# Interface edits in a minibinder against a Bacillota nucleotidyltransferase domain protein

The target is a polymerase beta nucleotidyltransferase domain-containing protein from Bacillota.

Target sequence: MKIVILRHENKKSVDQTKGCGCLYLSLEYKKKIIEFLIEKLHPEFIYIFGSYARGEAREDSDIDLAVYVGEYIGSYELFVLGNELSFDLGKDVQIIDLKSASAVFAAQIVGNGQVLYCRDDFVRANYEIRIFKDYAKLNEERKVILDAIERDGKVYE

Starting binder sequence: SNNEEAIKAVKAIMRFLESIMDSMKAIVKAIRKRIKELRREGTPEAKKEIAELQAELRELFAKFTEVLKVYQVYEAILKALQ

All structures, and all judgments of whether an edit strengthens, weakens or preserves binding, are computed rather than measured.

1. The predicted effect of p.Glu18Met/p.Arg32Glu/p.Phe61Ala on binding, judged against the running best (the starting design), is a large reduction. The mutant has no reliable pose. In the starting binder, helix 1 uses Glu18 to contact target Tyr76, and Arg32 to hydrogen-bond target Asn83 and pair with Asp92. Phe61, on binder helix 2, lies against target Val80, Asn83, Glu84 and Phe87. Reversing a paired charge and removing a broad ring are both plausible costs.

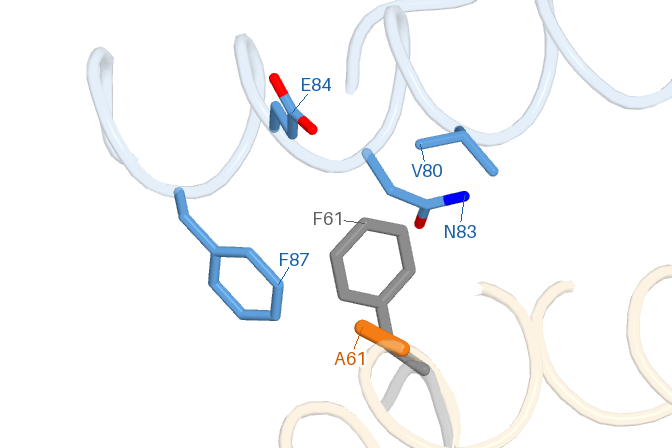
Binder edit p.Phe61Ala, laid onto the earlier pose near target Val80, Asn83, Glu84 and Phe87, with the old side chain gray, the new one orange and target residues blue. These views use one predicted model apiece and draw its polar contacts as dashes; a bond that most other predictions lack is treated as absent in the text.

2. For p.Glu18Leu/p.Val28Glu/p.Gln72His, we would expect binding to be much weaker than the running best's. Leu18 still touches target Tyr76 but loses the backbone hydrogen bond, while His72 on helix 2 gains a hydrogen bond to target Glu77. On helix 1, Glu28 replaces valine against target Phe79, where a carboxylate is probably a poor partner for the nonpolar ring.

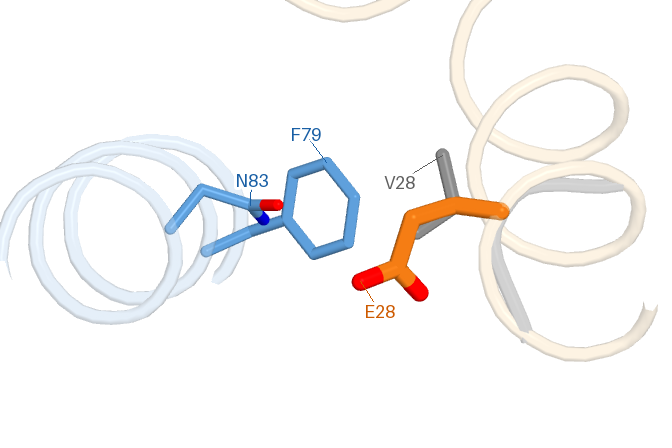
Binder edit p.Val28Glu beside target Phe79 and Asn83.

3. Against the target, p.Met21Gln/p.Phe64Met is predicted to perform worse than the running best. Gln21 on helix 1 stays against target Tyr76 but is more polar. Met64 on helix 2 retains target Tyr76 and Phe79, adding a backbone hydrogen bond to the former, but loses Val80. Binder Glu18 and Asp22 also lose their hydrogen bonds to Tyr76, suggesting a disturbed fit around that ring.

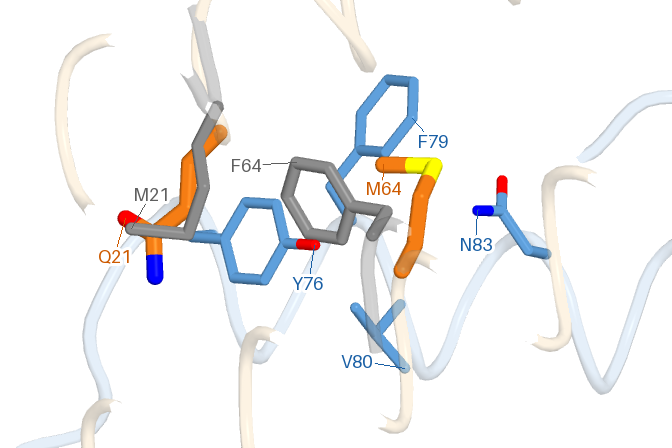
Binder edits p.Phe64Met and p.Met21Gln with target Tyr76, Phe79, Val80 and Asn83.

4. The pair p.Asp22Val/p.Arg58Trp likely makes the binder far looser than the running best. No dependable complex emerges. Valine cannot supply the side-chain hydrogen bonding available to Asp22, which bonds to target Tyr76 from helix 1. On helix 2, a rigid indole replaces the flexible arginine lying against target Phe87. Either could be responsible.

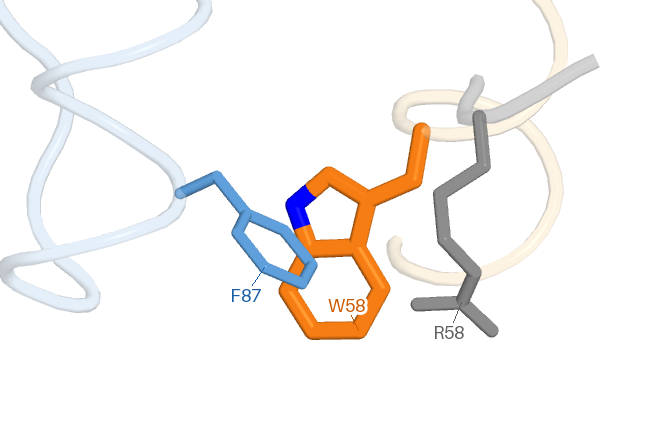
Binder edit p.Arg58Trp near target Phe87.

5. Predicted affinity after p.Glu18Phe/p.Arg32Thr/p.Arg40His stands far below that of the running best. The mutant's placement is uncertain, so its contacts cannot be read. Along helix 1, the edits remove the arginines that pair with target Asp92 and Asp60, and put a ring where Glu18 meets target Tyr76. Losing positive charge opposite these acidic loop residues is a plausible cause.

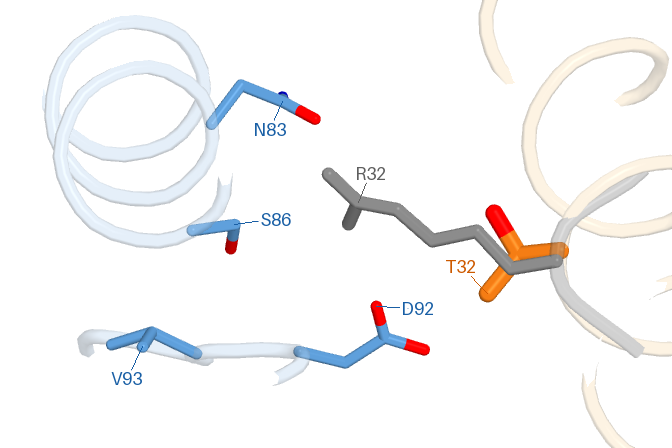
Binder edit p.Arg32Thr, laid onto the earlier pose near target Asn83, Ser86, Asp92 and Val93.

6. The computed effect of p.Glu18Gln/p.Arg32Met/p.Phe64Trp on binding is strongly negative. Again the pose is unresolved. Gln18 is a mild substitution, but Met32 offers length without the charge that suits target Asp92. Trp64 may also be too large for the space phenylalanine fills against target Tyr76, Phe79 and Val80.

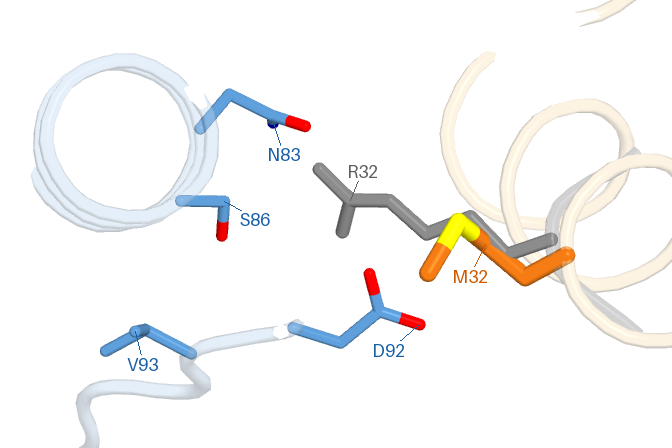
Binder edit p.Arg32Met, superposed on the earlier pose near target Asn83, Ser86, Asp92 and Val93.

7. The modelled effect of p.Arg58His/p.Leu68Ile/p.Gln72Asn, judged against the running best, is a reduction in binding. All three edits lie on helix 2. Ile68 extends leucine's contact with target Tyr76 to Glu77 and Val80, and Asn72 hydrogen-bonds target Glu77, whereas His58 only grazes target Phe87. The contacts, mostly gains, do not readily explain the outcome.

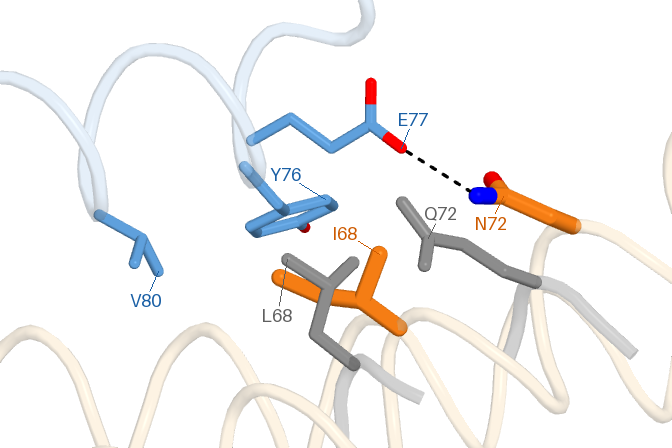
Binder edits p.Leu68Ile and p.Gln72Asn with target Tyr76, Glu77 and Val80.

8. For p.Glu18Lys/p.Arg58His/p.Phe64Ala, we would expect weaker binding than the running best's. His58 keeps contact with target Phe87, but Lys18 scarcely reaches target Tyr76, and Ala64 merely brushes the surface that phenylalanine covered. Binder Arg32 switches its hydrogen bond from target Asn83 to Ser86, and the binder-to-target salt bridges Lys36–Asp92 and Arg40–Asp60 disappear. Hollowing out the nonpolar contact may shift the whole binder.

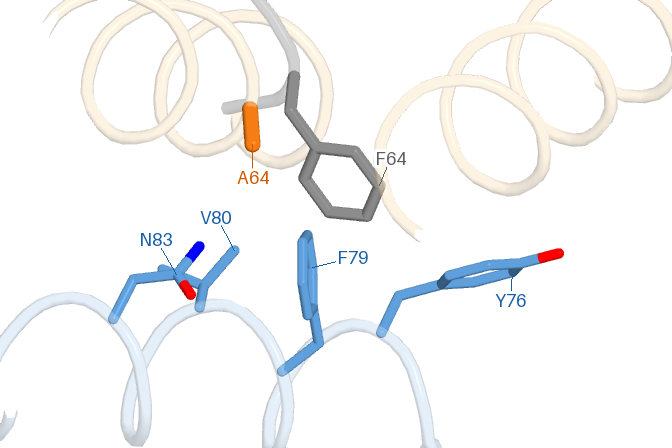
Binder edit p.Phe64Ala with target Tyr76, Phe79, Val80 and Asn83.

9. Against the target, p.Val28Ile/p.Arg32His/p.Arg58Trp is predicted to perform much worse than the running best. Ile28 and Trp58 preserve contact with target Phe79 and Phe87, respectively, although binder Lys25 leaves target Tyr76. His32 hydrogen-bonds target Asn83 and Asp92 but forms no salt bridge. This suggests, without isolating the cause, that hydrogen bonding alone cannot replace arginine's charge and reach.

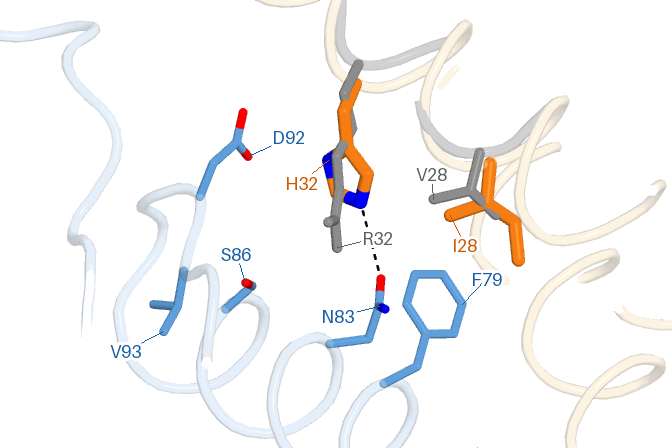
Binder edits p.Arg32His and p.Val28Ile with target Phe79, Asn83, Ser86, Asp92 and Val93.

10. The pair p.Lys29Tyr/p.Thr65Lys likely makes the binder tighter than the running best. Neither original residue touches the target consistently. Now Tyr29 on helix 1 rests against target Phe79, while Lys65 on helix 2 lies along target Val80 and forms a salt bridge with Glu84. Both appear to widen the interface with suitable chemistry, though their shares are unknown. This mutant becomes the running best.

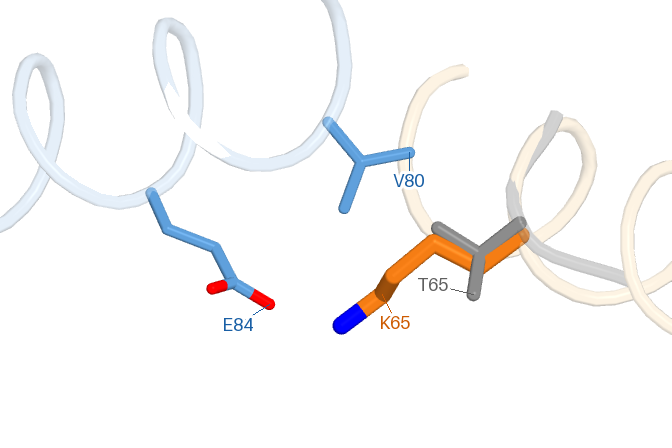
Binder edit p.Thr65Lys beside target Val80 and Glu84.

11. Predicted affinity after p.Met21Ile/p.Leu57Met stands far below that of the new running best. Ile21 keeps target Tyr76, and Met57 on helix 2 keeps leucine's contact with target Phe87. Binder Asp22 and Phe64, however, no longer rest against Tyr76, while binder Tyr71 begins to, and Arg32 gains a hydrogen bond to target Ser86. Isoleucine's branch near the backbone may disturb the fit around Tyr76.

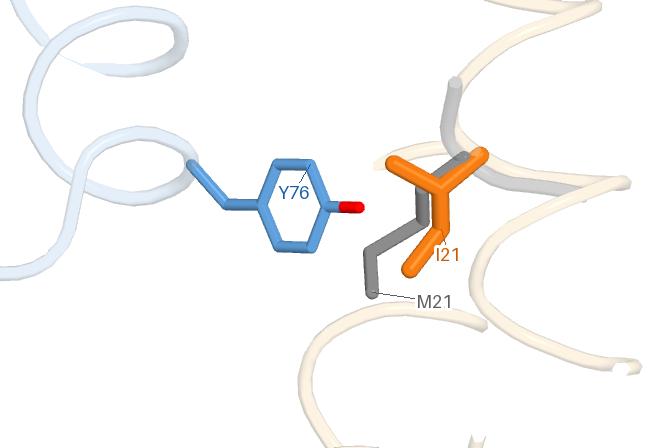
Binder edit p.Met21Ile beside target Tyr76.

12. The computed effect of p.Tyr29Gln/p.Arg40Pro/p.Leu57Ala on binding is negative. The edited positions lose their contacts with target Phe79, Asp60 and Phe87, respectively, and binder Lys25 withdraws from target Tyr76. Reduced nonpolar coverage and a missing salt bridge probably both contribute, and proline may distort helix 1.

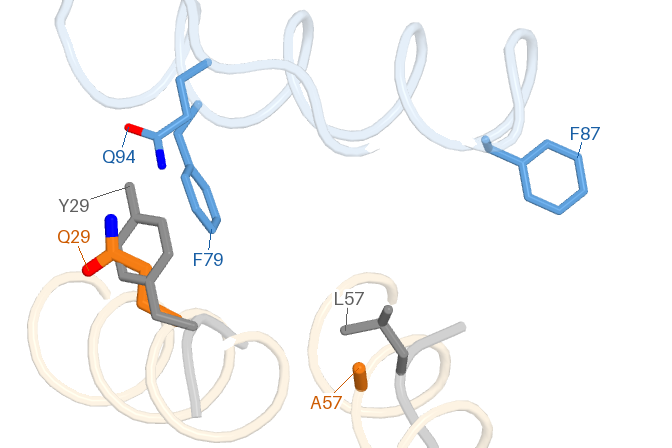
Binder edits p.Tyr29Gln and p.Leu57Ala with target Phe79, Phe87 and Gln94.

13. The predicted effect of p.Met21Val/p.Lys36Tyr/p.Phe61Val, judged against the running best, is a reduction in binding. Val21 still meets target Tyr76, and Val61 retains target Asn83 and Phe87 but not Val80 or Glu84, against which binder Lys65 now lies. On helix 1, Tyr36 touches target Asp60 but gives up lysine's salt bridges to Asp62 and Asp92, a likely cost in so acidic a region.

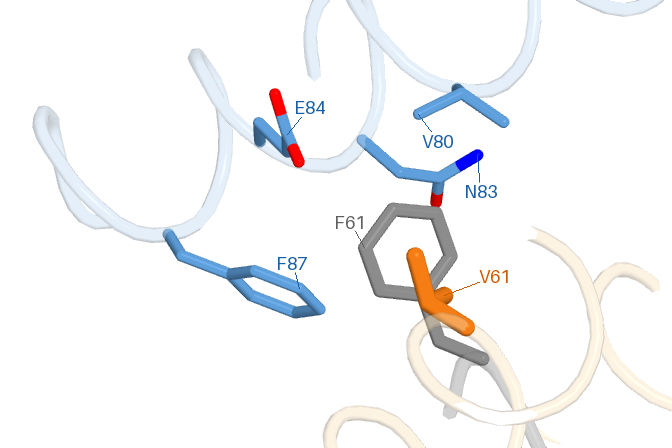
Binder edit p.Phe61Val with target Val80, Asn83, Glu84 and Phe87.

14. For p.Lys25Thr/p.Phe61Trp, we would expect binding to be much weaker than the running best's. Lys25 on helix 1 spans target Tyr76 and Phe79, whereas the shorter threonine reaches only Phe79. Trp61 keeps phenylalanine's partners, but binder Lys65 loses its salt bridge to target Glu84, perhaps through crowding. A new hydrogen bond from binder Arg32 to target Ser86 does not appear to compensate.

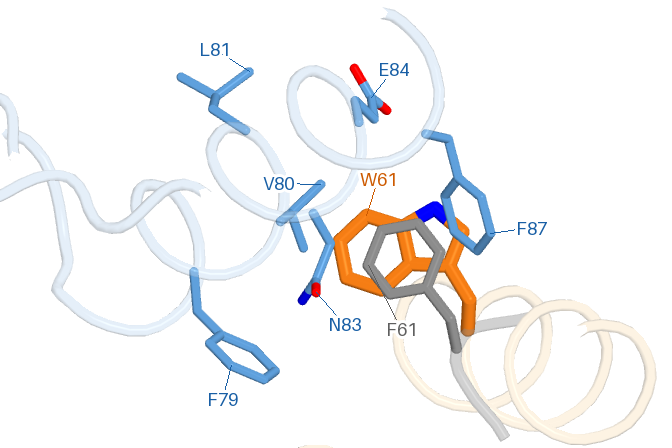
Binder edit p.Phe61Trp with target Phe79, Val80, Leu81, Asn83, Glu84 and Phe87.

15. Against the target, p.Lys25Met/p.Val28Tyr is predicted to perform on par with the running best. Met25 spans target Tyr76 and Phe79 as lysine does, suggesting that length matters more than charge here. Tyr28 retains target Phe79 and adds a hydrogen bond to Asn83. That gain may be offset as binder Leu57 leaves target Phe87 and Lys65 loses its bridge to target Glu84. Neither edit is carried forward.

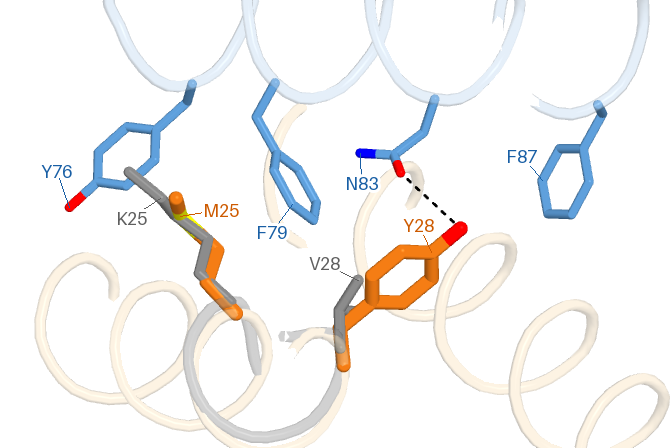
Binder edits p.Val28Tyr and p.Lys25Met with target Tyr76, Phe79, Asn83 and Phe87.

16. The pair p.Lys36Glu/p.Leu57Tyr likely makes the binder looser than the running best. Glu36 forfeits the salt bridges to target Asp62 and Asp92 and brings a negative charge close to Asp60, where repulsion is expected. Tyr57 keeps target Phe87 and hydrogen-bonds Asn83, but binder Arg32 loses its own bond to that asparagine.

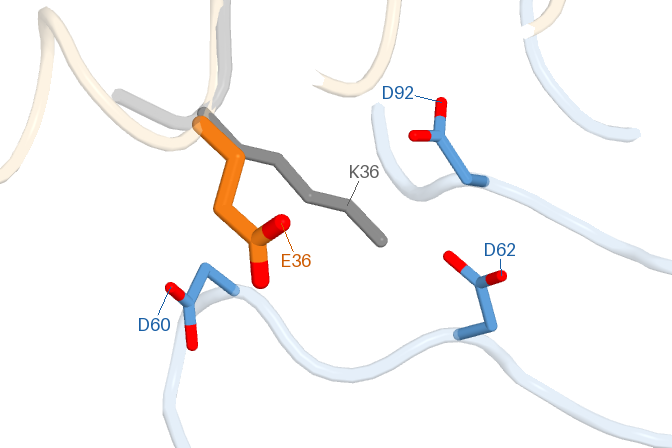
Binder edit p.Lys36Glu near target Asp60, Asp62 and Asp92.

17. Predicted affinity after p.Met21Leu/p.Phe61Ile/p.Lys79Arg stands above that of the running best. Leu21 maintains contact with target Tyr76, which binder Tyr71 now also touches. Ile61 keeps only target Asn83 and Phe87, as valine did, and binder position 79 on helix 2 has no persistent target contact before or after. Leucine may fit better than the side chains branched nearer the backbone, but the contacts do not clearly explain the gain. All three edits are retained.

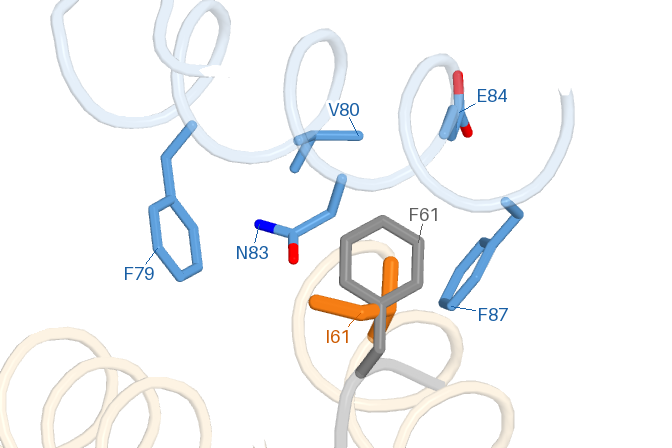
Binder edit p.Phe61Ile with target Phe79, Val80, Asn83, Glu84 and Phe87.

The best design overall carries p.Met21Leu/p.Lys29Tyr/p.Phe61Ile/p.Thr65Lys/p.Lys79Arg. Its interface is modelled with confidence, and it is predicted to bind far better than the starting design.

Final binder sequence: SNNEEAIKAVKAIMRFLESILDSMKAIVYAIRKRIKELRREGTPEAKKEIAELQAELRELIAKFKEVLKVYQVYEAILRALQ

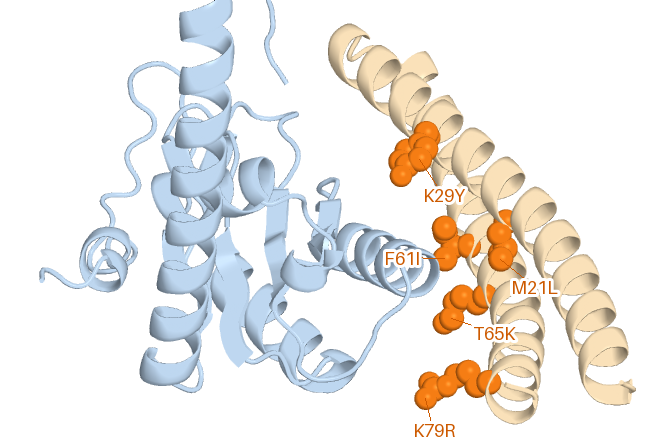
The whole final complex, with the target pale blue, the binder pale orange and side chains that differ from the start as orange spheres.

Because every mutant combines edits, preferences at single positions remain inferences. The predictions favor close coverage of the target's helical Tyr76, Phe79, Val80 and Phe87. Around Tyr76 and Phe79, the binder is best served by Leu21, a long side chain at 25, Val28, Tyr29, Phe64, Leu68 and Tyr71, with Glu18 and the hydrogen-bonding Asp22 retained. Target Phe87 is suited by binder Leu57, Arg58 and a medium-sized nonpolar residue at 61, isoleucine in the best design.

The predictions also favor long, positively charged side chains opposite the target's acids: binder Arg32 for Asp92 and neighboring Asn83, Lys36 for Asp62 and Asp92, Arg40 for Asp60, and Lys65 for Glu84. They disfavor neutralizing or reversing the charges at binder positions 32, 36 and 40, replacing Phe64, placing an acid at 28, using polar or β-branched residues at 21, and introducing tryptophan at 58 or 61. An added hydrogen bond is not expected to help when it comes at the expense of this nonpolar fit or these charge pairs.